Nanobody mutations at a loop and helix site on a bacterial flavodoxin reductase

This site asks a binder to handle several kinds of chemistry in a small area. Aromatic rings lie in a loop beside charged residues and exposed backbone, next to a short polar helix, so a partner has to cover nonpolar surface while replacing the hydrogen bonds that water would otherwise supply. The target belongs to flavodoxin reductases (ferredoxin-NADPH reductases) family 1, and the sequence may represent one domain. The binder is a nanobody. All structures and binding effects described here are computed, and none has been measured.

Target sequence: MDHVLSTARAQGWPEDRLHYEFFGTVVVKTDQDQSFRVKLASSGRIILVPQEKTVVQALAAAGVEVPTSCEQGVCGTCLTRVLEGEPDHKDFYLTTAEQAANDQFMPCCSRSKSPMLVLDL

Starting nanobody: QVQLQESGGGLVQPGGSLRLSCAASGDISGIHTVGWYRQAPGHQRELVAVKRDDGRTNYTESVKGRFTISRDNARKMVYLQMNSLKPEDTAVYYCNAFQAIYDGGERYDYYYWGQGTQVTVSS

Predicted complex (target, then binder):
């Protein structure tokens, strides 16, 4: 039942949209807007999610499988816990309150507002 | 429990328009997401359009710009406006509603389906 409130985030938004600020171990100044990184909590692996790939696709390319079924954000099969970071929710499965808690997301369709997400994988 | 009934299907020429309606009955107050799916003979049922209770929508690529999902909570209706219809849109169209219910700290997902309405676009 106990909930520990401990989230610290650096915030900054470059005006030209070519700059991202990362919270964590990697600072990436990218010329490709919309890419971001995911960190796997179990191994510490950091995987780039490029603009043209979903999180599930980027994980699969790196040999990390997440269960999927619909891949359209409607069924909940890919639901993944988020330990750090702020998802950009695009799913049709989580309630508005669940999305706002930012402690889970749908990697088949959702992305990130922060430069990195730390996933419970 | 929620019951869904589709109407508004029919035969239409290519380039024509149809508006599908889905009447909901029962307790719709907890419905989080509504949607339209379609199934052509020999094919799997596929998502066409989906709408959240916060207004976010999405469409399968082949219908973007031509189809519009909407919801009228006062009338307990879900609609699909289909414009610029193509022979490839021929299918049985199903209304769908999704409800998430918490019981004892557990989330339970309920999916409700209508019986379908036929849309035929003759070439």
């Amino acid at each position: 039942m106990d909930h520990v409130l401990s989230t610290a985030r650096a915030q900054g938004w470059p005006e030209d949209r070519l700059h991202y600020e990362f919270f964590g171990t990697v600072v990436v100044k990218t010329d490709q807007d919309q890419s971001f990184r995911v960190k796997l909590a179990s191994s510490g692996r950091i995987i780039l999610v490029p603009q043209e790939k979903t999180v599930v696709q980027a994980l699969a390319a790196a040999g990390v499988e997440v269960p999927t079924s619909c891949e359209q954000g409607v069924c909940g099969t890919c639901l993944t816990r988020v330990l750090e970071g702020e998802p950009d929710h695009k799913d049709f499965y989580l309630t508005t309150a669940e999305q706002a808690a930012n402690d889970q997301f749908m990697p088949c369709c959702s992305r990130s507002k922060s430069p990195m997400l730390v996933l419970d994988l | 429990q929620v019951q869904l009934q589709e109407s508004g299907g029919g035969l239409v020429q290519p380039g024509g328009s149809l508006r599908l309606s889905c009447a909901a009955s029962g307790d719709i107050s907890g419905i989080h997401t509504v949607g339209w799916y379609r199934q052509a003979p020999g094919h799997q049922r596929e998502l066409v359009a989906v709408k959240r209770d916060d207004g976010r929508t999405n469409y399968t690529e082949s219908v973007k710009g031509r189809f519009t999902i909407s919801r009228d909570n006062a009338r307990k209706m879900v609609y699909l406006q289909m414009n610029s219809l193509k022979p490839e849109d021929t299918a049985v169209y199903y209304c769908n509603a999704f409800q998430a219910i918490y019981d004892g700290g557990e989330r339970y997902d309920y999916y409700y389906w209508g019986q379908g309405t036929q849309v035929t676009v003759s070439s």

Residues are numbered sequentially along each chain, without an antibody numbering scheme. The site comprises target Gln72, Val74, Cys75 and His89 through Thr95 in loops, with Thr96, Glu98 and Gln99 in the helix. Every mutation is in the binder, and each variant is built on and compared with the incumbent, the best design up to that point.

Variant 1. The mutations are Asn58 to Met in CDR2 and Asp109 to Glu in CDR3. Asn58 rests against target Phe92, while Asp109 touches and hydrogen bonds to target Tyr93. Predicted affinity rises, and this variant becomes the incumbent. Met58 reaches target Gln72 as well as Phe92, and Glu109 keeps the Tyr93 contacts. Binder Arg107 gains a hydrogen bond to Tyr93, while binder His32 loses contact with that ring and its bond to the target Leu94 backbone. The longer, nonpolar methionine may cover the surface better, although neither mutation is tested alone.

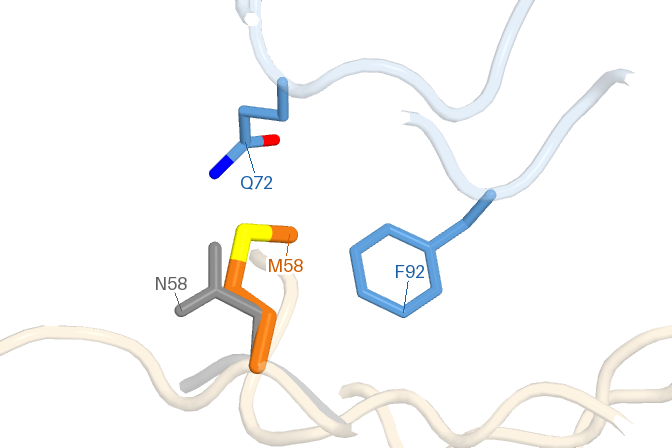
Asn58 to Met near Gln72 and Phe92, with the old side chain in gray, the new one in orange and target residues in blue. Only one of the repeated predictions is pictured each time, with dashes for its possible hydrogen bonds; only those that persist from model to model count as bonds in the text.

Variant 2. Arg52 to Gly is paired with Asp54 to Pro, both in CDR2. Arg52 lies against target Phe92 and hydrogen bonds to Thr96 and the backbone of Asp91 and Leu94, whereas Asp54 only grazes target Thr96. The pair is expected to reduce affinity, so the incumbent stays. Gly52 hardly reaches Phe92, and Pro54 has no persistent contact. Losing the arginine's network is the likeliest cause, though proline could also strain the loop.

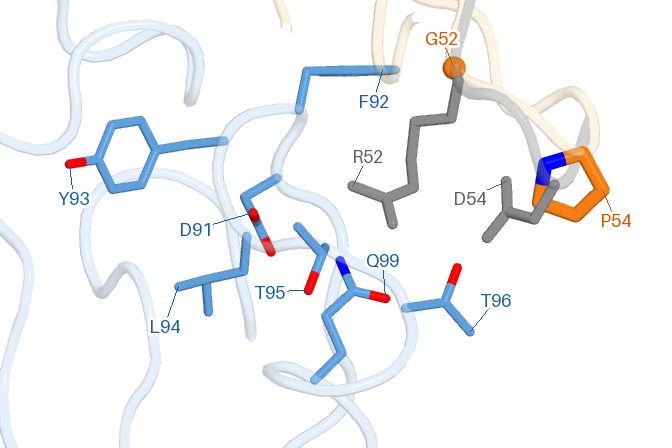
Arg52 to Gly and Asp54 to Pro, with target residues Asp91 through Thr96 and Gln99.

Variant 3. Also in CDR2, the mutations are Asp54 to Glu and Thr57 to Asp. The original residues just brush target Thr96 and Phe92, respectively. Computed binding goes down, and neither mutation is kept. The new side chains remain marginal, but the pose shifts and binder Arg56 comes away from Phe92. The added negative charge may be unwelcome at a site that includes target Asp91, but the direct contacts explain little.

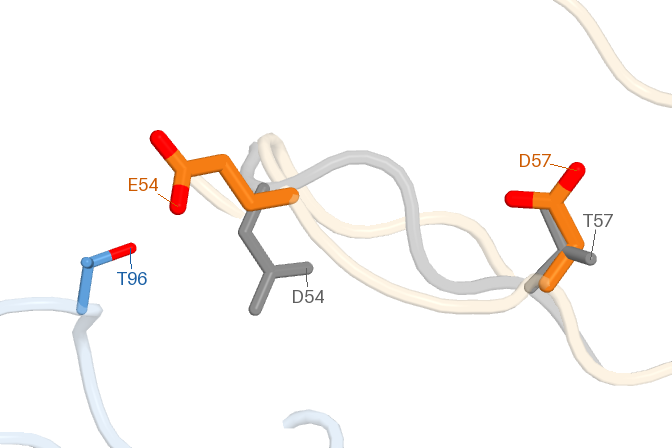
Asp54 to Glu and Thr57 to Asp, with target Thr96.

Variant 4. Arg52 to Ala accompanies Phe98 to Arg in CDR3. Arg52 holds the target loop through its hydrogen bonds, and binder Phe98 sits against target Tyr93. The result is a predicted loss, leaving the incumbent in place. In a shifted pose, Ala52 retains only the Phe92 contact, while Arg98 touches target Val74 and bonds to its backbone. Binder Glu109 loses its bond to Tyr93. New bonds from binder Asp53 to target Thr96 and from binder Arg56 to the target Asp91 backbone apparently fail to compensate.

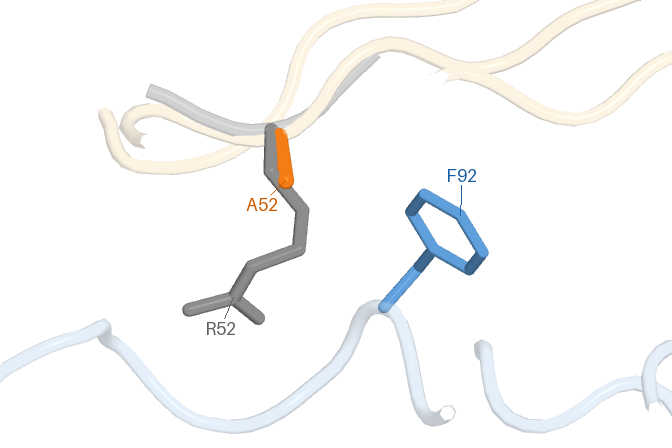
Arg52 to Ala beside target Phe92.

Variant 5. The single mutation is Tyr102 to Pro in CDR3, where the tyrosine touches and hydrogen bonds to target Glu98. Predicted affinity is essentially unchanged, and the incumbent keeps its tyrosine. Pro102 still contacts Glu98 without the bond, and binder His32 regains its bond to the target Leu94 backbone. The tyrosine's hydrogen bond therefore seems dispensable, or is offset by the recovered one.

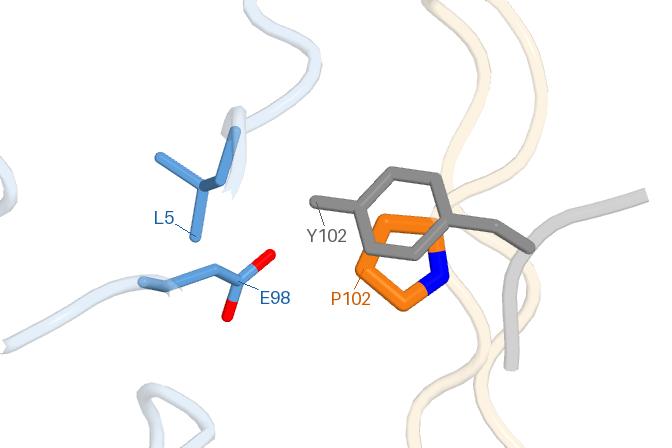
Tyr102 to Pro, with target Glu98 and Leu5.

Variant 6. Arg52 to Val and Tyr102 to Val replace the binder residues that bond to the target's Asp91 to Thr96 stretch and to its Glu98, respectively. Predicted affinity falls sharply, and the variant is dropped. The valines touch Phe92 and Glu98, but their side chains cannot hydrogen bond. The pose shifts, and binder Arg107 loses a bond to target Tyr93 and its packing against Glu98. Since position 102 tolerates proline, suspicion falls mainly on the loss of Arg52, although valine at 102 may add its own cost.

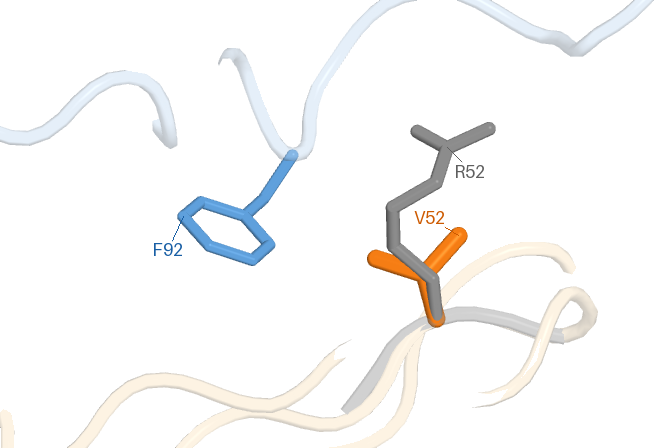
Arg52 to Val beside target Phe92.

Variant 7. The mutations are Arg56 to Pro in CDR2 and Arg107 to Gln in CDR3. Arg56 leans on target Phe92. Arg107 packs against target Tyr93 and Glu98, hydrogen bonds to Tyr93 and its backbone, and forms a salt bridge with Glu98. Computed binding goes down steeply, so the incumbent stands. The variant cannot be placed reliably on the target, leaving its contacts unknown. Neutral glutamine cannot form the salt bridge, which plausibly matters, but the proline may share responsibility.

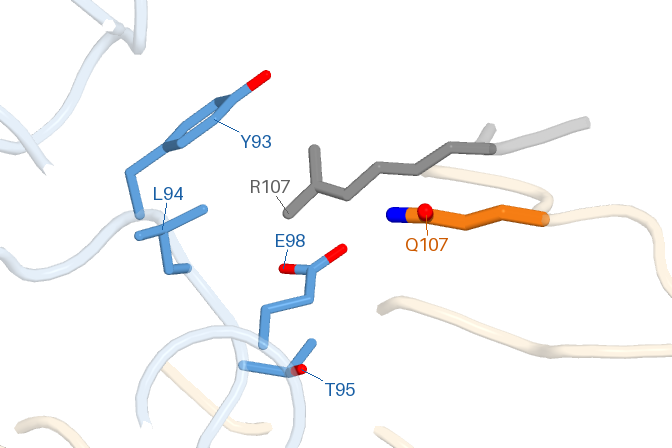
Arg107 to Gln, overlaid on the incumbent's pose with target Tyr93, Leu94, Thr95 and Glu98.

Variant 8. In CDR1, Ile28 to Thr is combined with Thr33 to Val. Ile28 has no lasting target contact, while Thr33 touches target Phe92 and bonds to its backbone. Together they are predicted to boost binding, and both pass into the new incumbent. Thr28 stays off the target, Val33 keeps the Phe92 contact without the bond, and binder Asp53 gains a bond to target Thr96. Valine swaps a hydroxyl for a methyl group, which may suit the aromatic neighbor, though a contribution from Thr28 cannot be excluded.

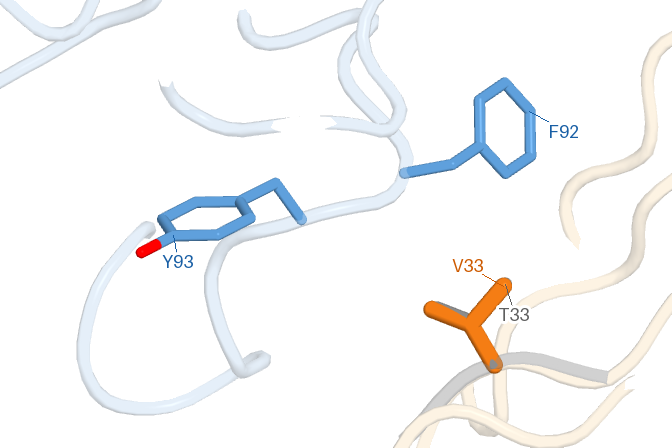
Thr33 to Val, with target Phe92 and Tyr93.

Variant 9. Arg52 to Ala is tried with Met58 to Asn, which restores the starting residue. In this incumbent Arg52 adds target Gln99 to its bonding partners, and Met58 spans target Gln72 and Phe92. Predicted affinity falls, and both mutations are discarded. Each new residue touches only Phe92. The pose shifts, and binder Arg56 moves its backbone bond from target His89 to Asp91. The shorter side chains probably leave both the polar groups and the nonpolar surface less well covered.

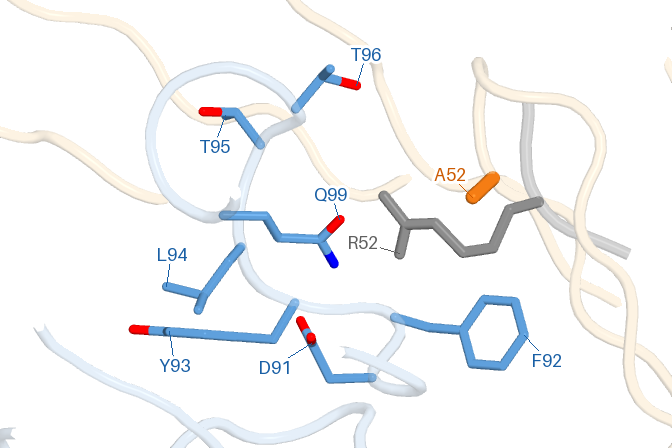
Arg52 to Ala, with target residues Asp91 through Thr96 and Gln99.

Variant 10. The mutations are Arg56 to His and, in CDR3, Tyr111 to Leu. The original residues hydrogen bond to the backbone of target His89 and Val74, respectively. A large predicted loss follows, and the incumbent is retained. No trustworthy pose emerges, so any explanation is tentative. Leucine has no side-chain donor and histidine has less reach than arginine, so both backbone bonds may be lost.

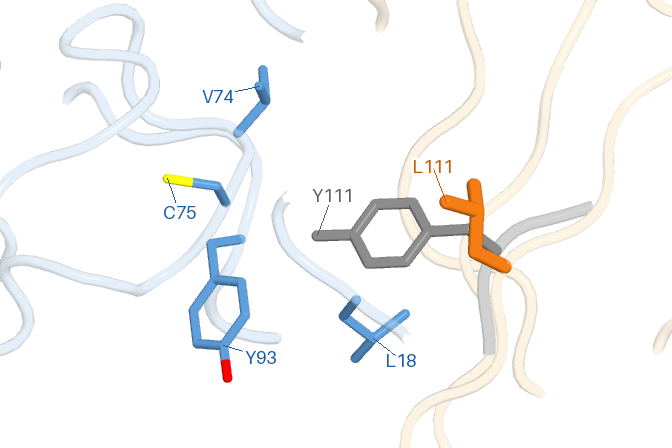
Tyr111 to Leu, overlaid on the incumbent's pose with target Val74, Cys75, Tyr93 and Leu18.

Variant 11. Arg56 to Pro is paired with Gly105 to Lys in CDR3. Arg56 bonds to the target His89 backbone, and Gly105 makes no regular contact. The combination is predicted to diminish binding and is set aside. Pro56 rests on target Phe92, while Lys105 finds no steady partner. As the pose shifts, binder Arg52 and Asp53 lose their bonds to target Thr96, and binder Tyr111 loses its bond to target Val74. Proline may disturb the arrangement of CDR2. The loss is milder than in variant 7, hinting at a role for binder Arg107, although the backgrounds differ.

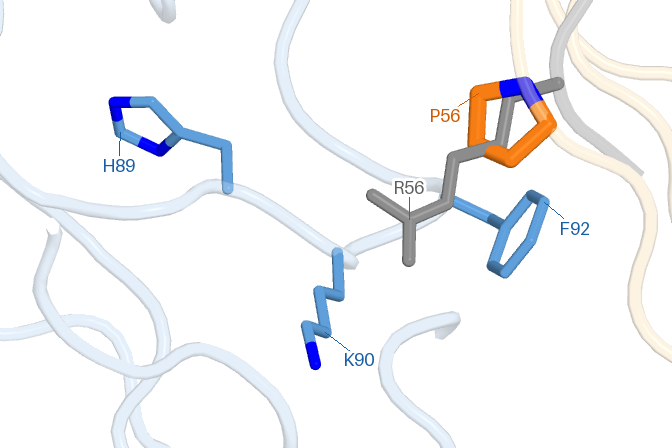
Arg56 to Pro, with target His89, Lys90 and Phe92.

Variant 12. Val50 to Gly in CDR2 and Phe98 to Trp alter the binder residues that lie against target Phe92 and Tyr93, respectively. They are expected to reduce affinity greatly, and the incumbent is unchanged. Gly50 scarcely meets Phe92, while Trp98 touches target Val74 as well as Tyr93 in a shifted pose. A gap beside one target ring and extra bulk beside the other could each spoil the fit.

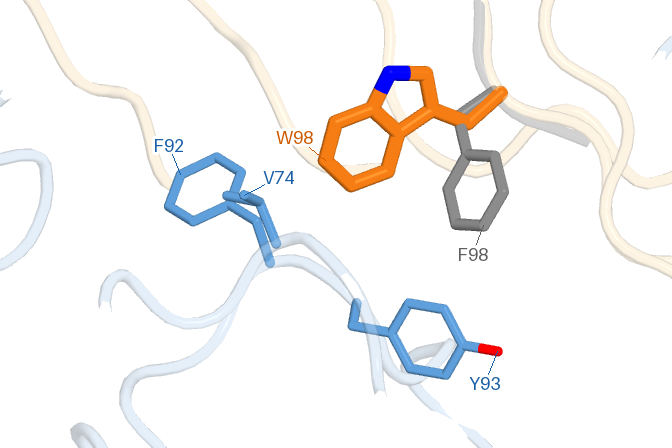
Phe98 to Trp, with target Val74, Phe92 and Tyr93.

Variant 13. The mutations are Asp53 to Gln in CDR2 and Tyr108 to Trp in CDR3. Asp53 hydrogen bonds to target Thr96, and Tyr108 has no stable contact. Computed binding goes down, so neither is carried forward. The pose shifts, and neither new residue engages the target consistently. The short carboxylate may be better placed than glutamine to accept a bond from Thr96, though an indirect effect of the tryptophan is possible.

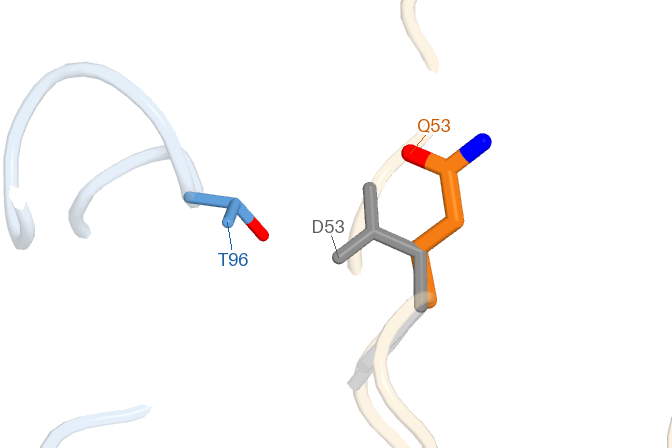
Asp53 to Gln near target Thr96.

Variant 14. Val50 to Phe and Arg52 to Tyr put aromatic rings at neighboring CDR2 positions. Both original residues contact target Phe92, with Arg52 also supplying its hydrogen bonds. Predicted affinity falls by a wide margin, and the incumbent remains. The nanobody adopts a different pose, with Phe50 against target Val74 and Tyr52 against target Gln99. Neither touches Phe92, suggesting that the rings cannot fit around it together, and the arginine's bonds are gone.

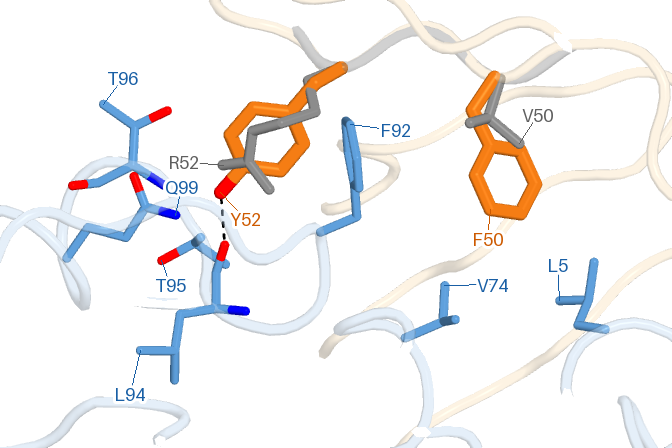
Arg52 to Tyr and Val50 to Phe, with target residues including Val74, Phe92, Thr96 and Gln99.

Variant 15. Tyr111 to Arg is made alone, replacing a residue that hydrogen bonds to the target Val74 backbone. The mutation is expected to enhance affinity, and the variant becomes the incumbent. Arg111 bonds to the same backbone, so the contacts alone do not explain the predicted gain. A flexible, charged donor may serve a backbone carbonyl better than a tyrosine hydroxyl does.

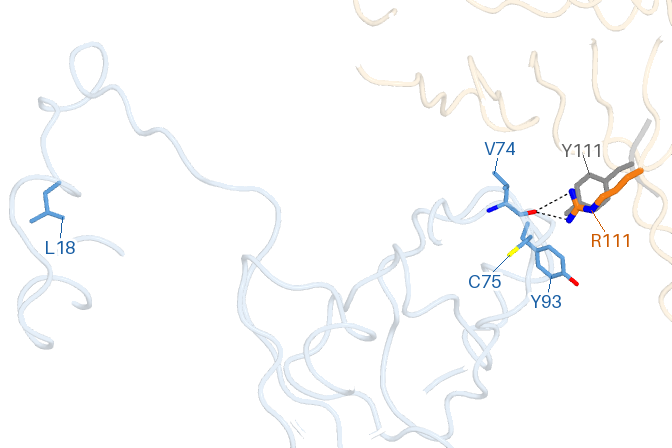
Tyr111 to Arg, with target Val74, Cys75, Tyr93 and Leu18.

Variant 15 is the best design overall, carrying Ile28 to Thr, Thr33 to Val, Asn58 to Met, Asp109 to Glu and Tyr111 to Arg. Its predicted affinity is far above that of the starting nanobody, and its interface is modelled with confidence.

Final nanobody: QVQLQESGGGLVQPGGSLRLSCAASGDTSGIHVVGWYRQAPGHQRELVAVKRDDGRTMYTESVKGRFTISRDNARKMVYLQMNSLKPEDTAVYYCNAFQAIYDGGERYEYRYWGQGTQVTVSS

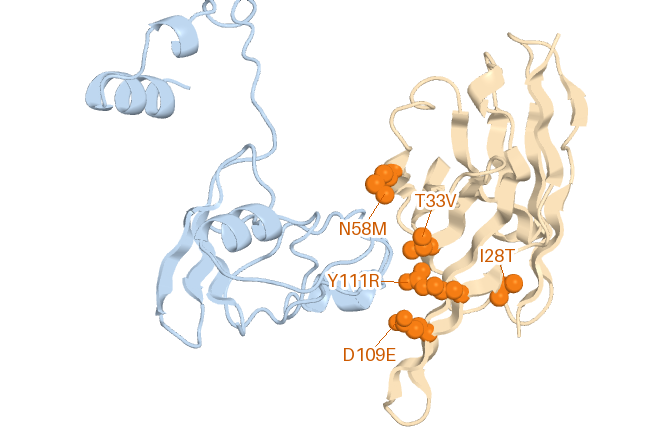
The final complex, with the target in pale blue, the binder in pale orange and side chains that differ from the start as orange spheres.

The predictions favor a binder that encloses target Phe92 and Tyr93 and hydrogen bonds to the backbone around them. Phe92 is best served by modest nonpolar side chains, here binder Val33, Val50 and Met58. Tyr93 is met by binder Phe98, Glu109 and Arg107, the last also pairing with target Glu98. Long, positively charged donors suit the exposed backbone: binder Arg52 for target Asp91 and Leu94, Arg56 for His89, and Arg111 for Val74. Binder Asp53 supplies a short acceptor for target Thr96, while binder position 102 tolerates proline in place of tyrosine.

Because most mutations come in pairs, the cautions apply to combinations more firmly than to single residues. The predictions most consistently disfavor replacing binder Arg52. They also argue against removing Arg56 or Arg107, putting glycine or a bulky ring at position 50, replacing Phe98 with arginine or tryptophan, adding negative charge at position 57, and leaving position 111 without a hydrogen bond donor.